Researcher: A tryptophan on a helix of the target, oligoribonuclease, sits amid the hydrophobic residues of this site. The binder is a 72-residue minibinder.

The target sequence is: MNKLFWIDMEMTGLDPDENRILEIAILITDHKLDIIDRFHAVIRTPKAILDGMDEWNTRTHTSNGLVKEAVNGRFIQEVEIDLLNLADKHFANKQIFLCGSSLSLDRMFIEKFMPSFAKKLHYRIVDVSSWKAIFQTFLDLRFHKQDAHRAMNDIEESLRELKLYLSYIDSDKLPEVLNLNL

The starting binder is: PRRVTVSEFVALTMEEAPRRLPAAKAAVRRAGRAGRSRGVTDADVRRALRRAERENRDFVGNLLFLLALFFG

Predicted complex (target, then binder):
Amino acid sequence: MNKLFWIDMEMTGLDPDENRILEIAILITDHKLDIIDRFHAVIRTPKAILDGMDEWNTRTHTSNGLVKEAVNGRFIQEVEIDLLNLADKHFANKQIFLCGSSLSLDRMFIEKFMPSFAKKLHYRIVDVSSWKAIFQTFLDLRFHKQDAHRAMNDIEESLRELKLYLSYIDSDKLPEVLNLNL
Amino acid sequence: PRRVTVSEFVALTMEEAPRRLPAAKAAVRRAGRAGRSRGVTDADVRRALRRAERENRDFVGNLLFLLALFFG
């Protein structure tokens, strides 16, 4: 049975060399998108980094409470150990396909700050924003997010969004491109 | 909104793929120009362009992988 590793992260900014991970949320689902496990952590973030955020990040993460939580958050090294245990529990030695929205930035931060976890990741991802592009462009289907910029709320919304898109797809004779072993 | 078959979704994916990167780069450049008064730099724009290129590289493969997972 295939399991999916859903992740969303909040960061202090866009450049991993000058920024940090603030929050991590994970949902483990089966292939029917039923949730079978979850994980959440706010990451201990140096005050100098928090004070150095741009105006948008400062306003956003202060207003949603994340800055206050990050001051007293968990150390990233402890959180990585918990992620490795979660990965071992559900995937053992199998590579993990990350699922979520717009994960390229998240992956850059994972590679820098959680390199042991990064080694468990498959290069392929399930990116809901790619599915959004098709449905919005050609089918005029919109999904409205609250976009709280809190990782658990946001990853739950991404999961709901994919469920919506899949509900509009009907099986037919499967194209040969999907039957090829890649 | 109408329903689609797996075959139709594949066709739409293949139609979108060649348009996606130029449009994404144009959008990044427009946002960069609009953000100059808020301190957006050329380096910020270059990072966003590299991110758009990475996201585009796997667009088709990731969509097809997911279809195979759920409907294969």

How do they meet?

Modeller: Every structure and outcome here is a computed prediction, with no experimental check. The binder's second helix lies against that tryptophan, W131, while its first helix covers the target's I134 and F138. Its opening loop forms backbone hydrogen bonds with the target's Y168 and D170. Each mutant is compared with the parent, meaning the best design so far.

Researcher: What do L12V and F65Y do together in the binder?

Modeller: L12, on the first helix, touches the target's I134 and F138, and F65, on the second, touches F97, R124 and V126. The mutant is predicted to bind more weakly and is dropped. V12 keeps its partners, but Y65 loses V126, and the binder's E15 leaves F138. Either the shorter valine or the added hydroxyl may fit these largely nonpolar surfaces less well.

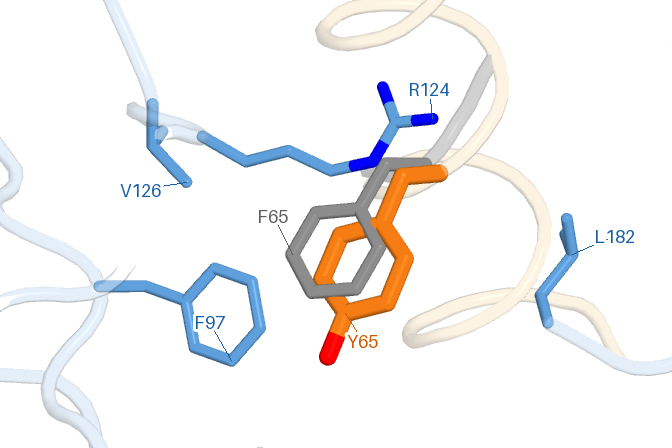
F65Y beside target F97, R124 and V126, with the old side chain gray, the new one orange and target residues blue. Dashes in these pictures mark polar contacts in a single prediction; only those that persist from model to model count as bonds in the text.

Researcher: What about R3Q with F71W?

Modeller: R3, in the opening loop, forms a salt bridge with the target's D170, hydrogen bonds to the S167 backbone and leans on Y168. F71, on the second helix, meets the target's L166 and I169. The result is a large predicted loss, so the parent stays. No reliable arrangement of the complex emerges, leaving no contacts to interpret. Tryptophan might be too bulky here, but neither substitution is tested alone.

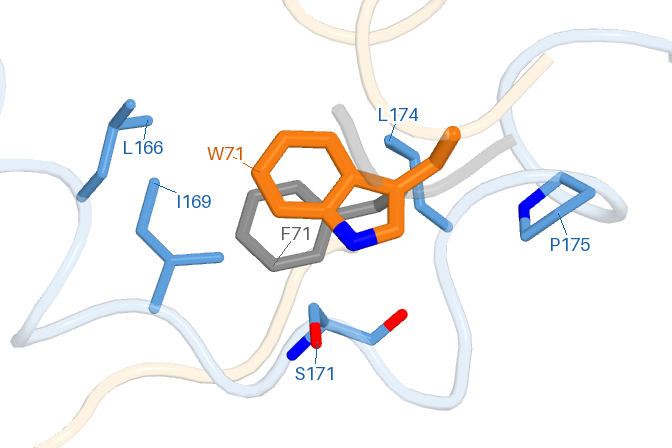
F71W with target L166, I169 and L174.

Researcher: And R3Q paired with R2W?

Modeller: R2, next to R3 in the loop, rests against the target's L139. This mutant comes out far behind in the prediction and is discarded. Again the binder cannot be placed with confidence. The shared R3Q is a suspect, though each mutant also brings a tryptophan that could be responsible.

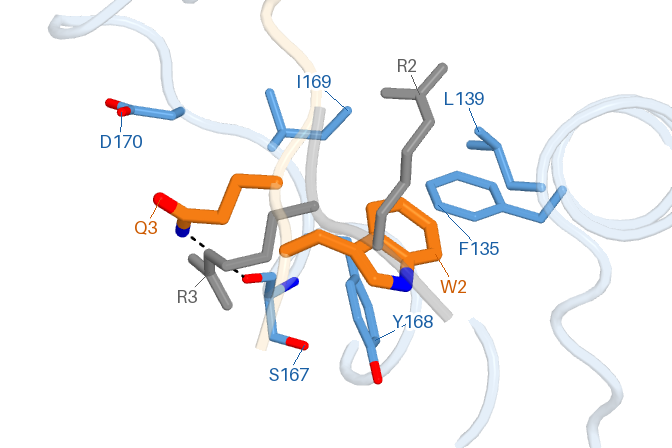
R3Q and R2W with target L139, S167, Y168 and D170.

Researcher: How do L66S and A68K fare?

Modeller: Both are on the second helix, where L66 contacts the target's V126, W131 and L162, and A68 only grazes L178. The pair is predicted to bind much more tightly and becomes the parent. S66 still touches V126 and W131 and hydrogen bonds to the tryptophan. K68 lies along L178 and bonds to its backbone, while the binder's V6 and L64 gain the target's L174 and L182, respectively. A smaller residue may let the helix settle, and lysine adds reach, but the credit cannot be divided.

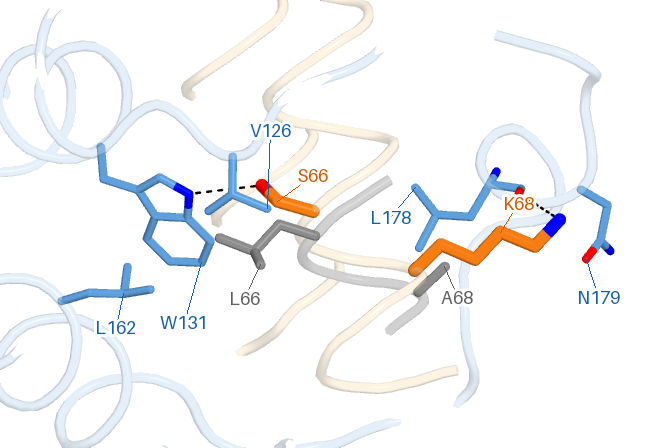
L66S and A68K with target V126, W131, L162 and L178.

Researcher: What happens with S7W and S66F?

Modeller: S7, early in the first helix, hydrogen bonds to the target's D172 through both backbone and side chain, and S66 has its bond to W131. The calculation disfavors the pair, so both serines stay. W7 trades D172 for P175, the binder's T5 also loses D172, and its D58 loses a salt bridge to the target's R124. F66 reaches further, to the target's L162 and L166, but the added packing apparently fails to repay the lost polar contacts.

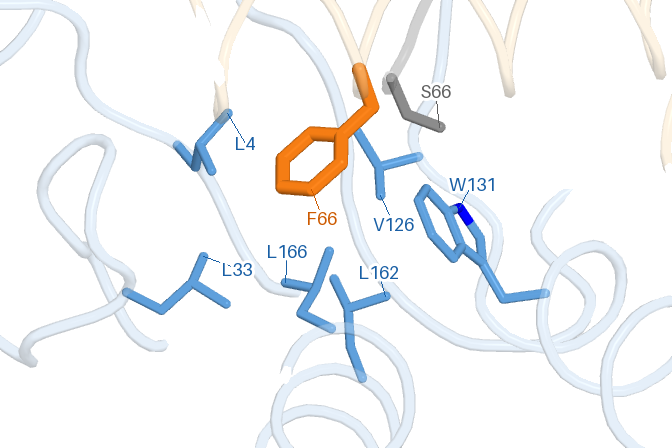
S66F among target V126, W131, L162 and L166.

Researcher: What does F65L do by itself?

Modeller: In this parent F65 lies against the target's F97 and R124. Predicted binding is about the same, and the parent is kept. Leucine holds the same partners, suggesting that an aromatic ring is dispensable here.

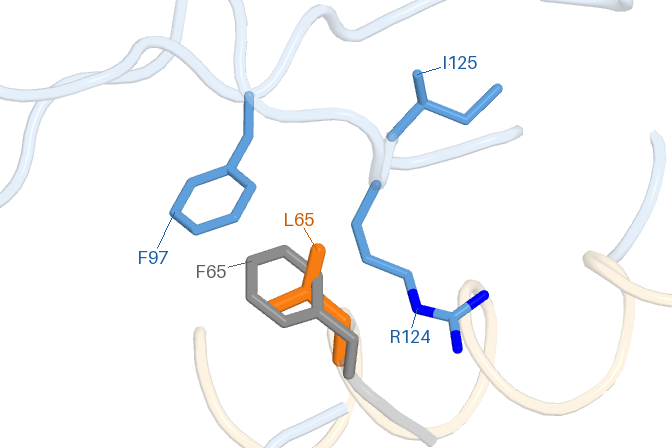
F65L with target F97, R124 and I125.

Researcher: And N62L, on the same helix?

Modeller: N62 hydrogen bonds to the target's R124 and the backbone of I125, and also sits against I125. The substitution is predicted to destabilize the complex and is rejected. Leucine still touches I125 but cannot make those bonds, and the binder's D58 loses its salt bridge to R124. Since the two side chains are similar in size, the polar amide is probably what matters.

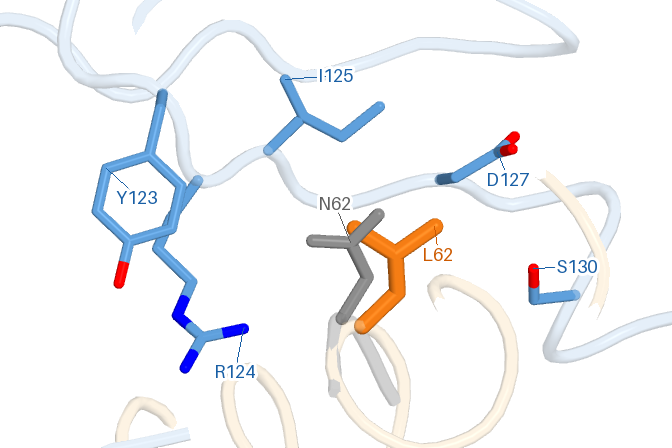
N62L with target R124 and I125.

Researcher: Back in the loop, what about R3Y?

Modeller: R3 still engages the target's S167, Y168 and D170. The mutant comes out level in the prediction, so arginine remains. Tyrosine keeps only Y168, while the binder's V6 gains a backbone hydrogen bond to the target's D172 and a contact with P175. The salt bridge thus seems replaceable, and its loss alone is unlikely to explain the R3Q mutants.

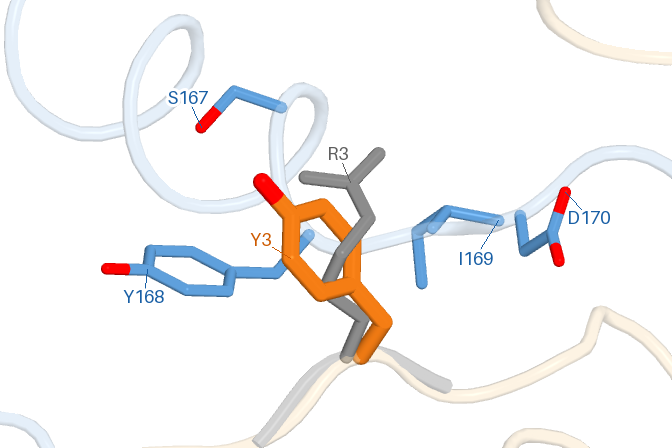
R3Y with target S167, Y168 and D170.

Researcher: What comes of E15W with G72F?

Modeller: E15, on the first helix, touches the target's F138, and the terminal G72 just brushes L174. There is no clear predicted change, and neither is adopted. W15 stays on F138, and F72 spreads over the target's K173, L174, P175 and L178, while the binder's S66 loses V126 and its bond to W131. These changes may cancel, or the new contacts at the chain end may be worth little.

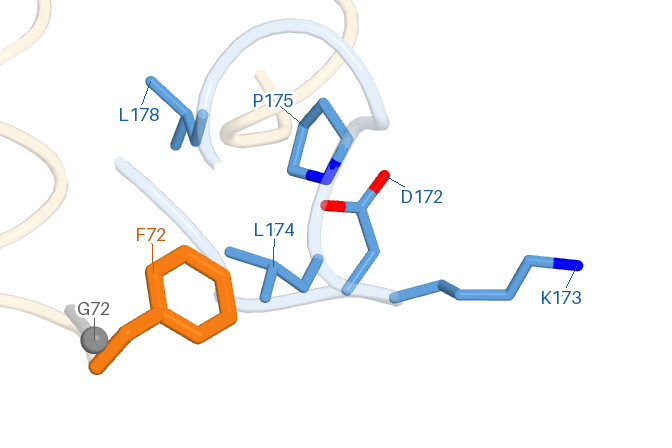
G72F with target K173, L174, P175 and L178.

Researcher: How about K68W?

Modeller: K68 lies along the target's L178 and bonds to its backbone. The calculation has no real preference, so lysine stays. Tryptophan gives up L178 and meets the target's L182 instead. The lysine's hydrogen bond therefore looks nonessential, at least when other packing replaces it.

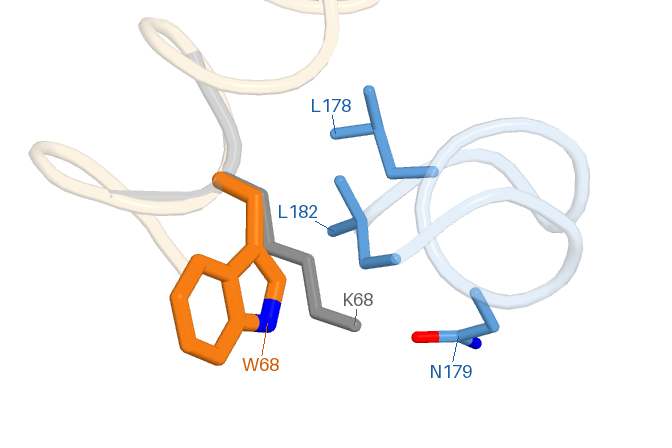
K68W with target L178, N179 and L182.

Researcher: And L63I together with L64I?

Modeller: On the second helix, L63 contacts the target's S130, W131 and I134, and L64 contacts L178 and L182. Predicted binding hardly moves, and the parent stands. I63 retains only S130 and I64 only L182, while S66 loses its hydrogen bond. The binder's V10 and L12 pick up the target's V177 and L139, respectively, which may compensate.

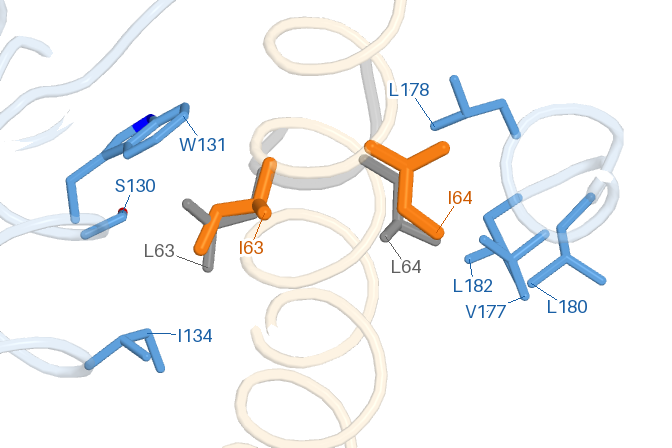
L63I and L64I with target S130, W131, I134, L178 and L182.

Researcher: What does the same swap do in L69I?

Modeller: L69, late in the second helix, sits against the target's L4, H31 and F97. The prediction is roughly a tie, and leucine is retained. Isoleucine keeps just F97, while the binder's E16 gains the target's T137 and its F65 gains H122. This position seems to tolerate a change in branching.

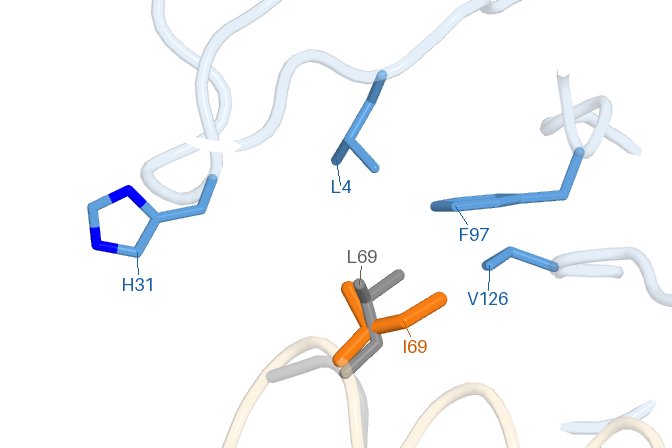
L69I with target L4, H31 and F97.

Researcher: What about E16L?

Modeller: E16, on the first helix, lies against the target's I134 and F138. This substitution is a predicted gain and is carried into the parent. Leucine keeps those partners and adds the target's A133 and T137. The binder's R19 also reaches F138, although its F59 leaves I134. A hydrophobic side chain probably suits this mostly nonpolar helix face better than a carboxylate, which is costly to take out of water.

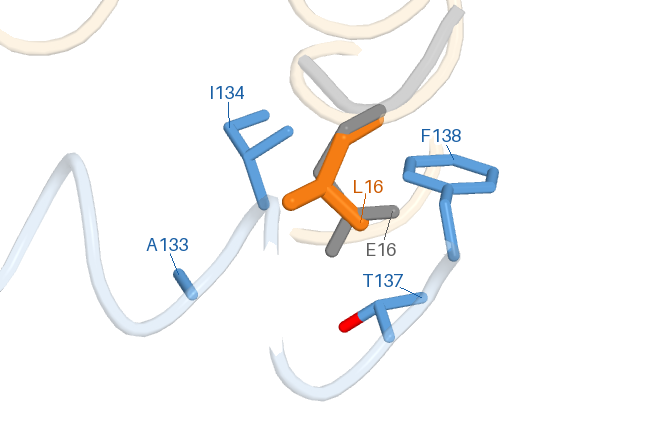
E16L with target A133, I134, T137 and F138.

Researcher: How does L67E fare?

Modeller: L67, on the second helix, touches the target's W131 and L178. The mutant is predicted to bind about as well as the parent, which stays. Glutamate makes only glancing contact with W131, and the binder's N62 loses its bond to the target's R124. The contacts do not explain why this is tolerated.

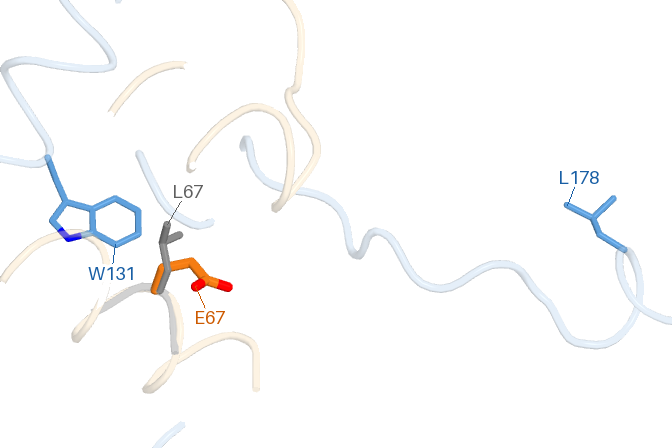
L67E with target W131 and L178.

Researcher: And L16E with K68A?

Modeller: Both restore starting residues. L16 covers the target's A133, I134, T137 and F138, and K68 bonds to the backbone of L178. The mutant comes out behind in the prediction and is set aside. E16 reaches only I134 and F138, and A68 scarcely meets the target's L178 and L182. The earlier E16L result suggests that losing leucine contributes, while the cost of K68A remains unknown.

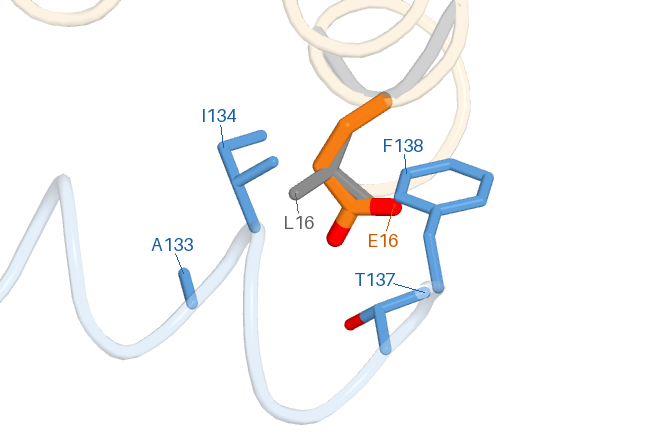
L16E with target A133, I134, T137 and F138.

Researcher: Which design is best overall?

Modeller: The one carrying E16L, L66S and A68K. It is predicted to bind much more tightly than the start, with a confidently modelled interface.

Its sequence is: PRRVTVSEFVALTMELAPRRLPAAKAAVRRAGRAGRSRGVTDADVRRALRRAERENRDFVGNLLFSLKLFFG

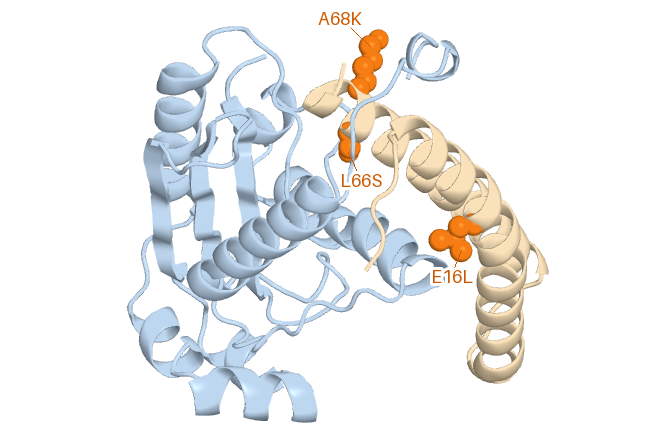
The final complex, with the target pale blue, the binder pale orange and the side chains from E16L, L66S and A68K as orange spheres.

Researcher: So what does this target want from a binder?

Modeller: The predictions favor hydrophobic cover for the target helix running through W131 and F138, supplied by the binder's F9, L12, L63 and L16, with leucine preferred over glutamate at 16. The binder's F70 and F71 extend that cover around the target's L166. Polar anchors accompany it: N62 bonding to the target's R124 and I125, the loop backbone pairing with Y168 and D170, and T5 and S7 holding D172.

They also favor a small serine at 66 combined with a long side chain at 68, either lysine or tryptophan. The serine's hydrogen bond is absent from the final model, so size may matter more. Positions 63, 64, 65 and 69 accept the aliphatic swaps tried, without predicted gain.

The calculation argues against leucine at 62 and, as pairs only, against L12V with F65Y, S7W with S66F, and especially R3Q with tryptophan at 2 or 71. A larger side chain that touches more of the target does not by itself ensure tighter predicted binding.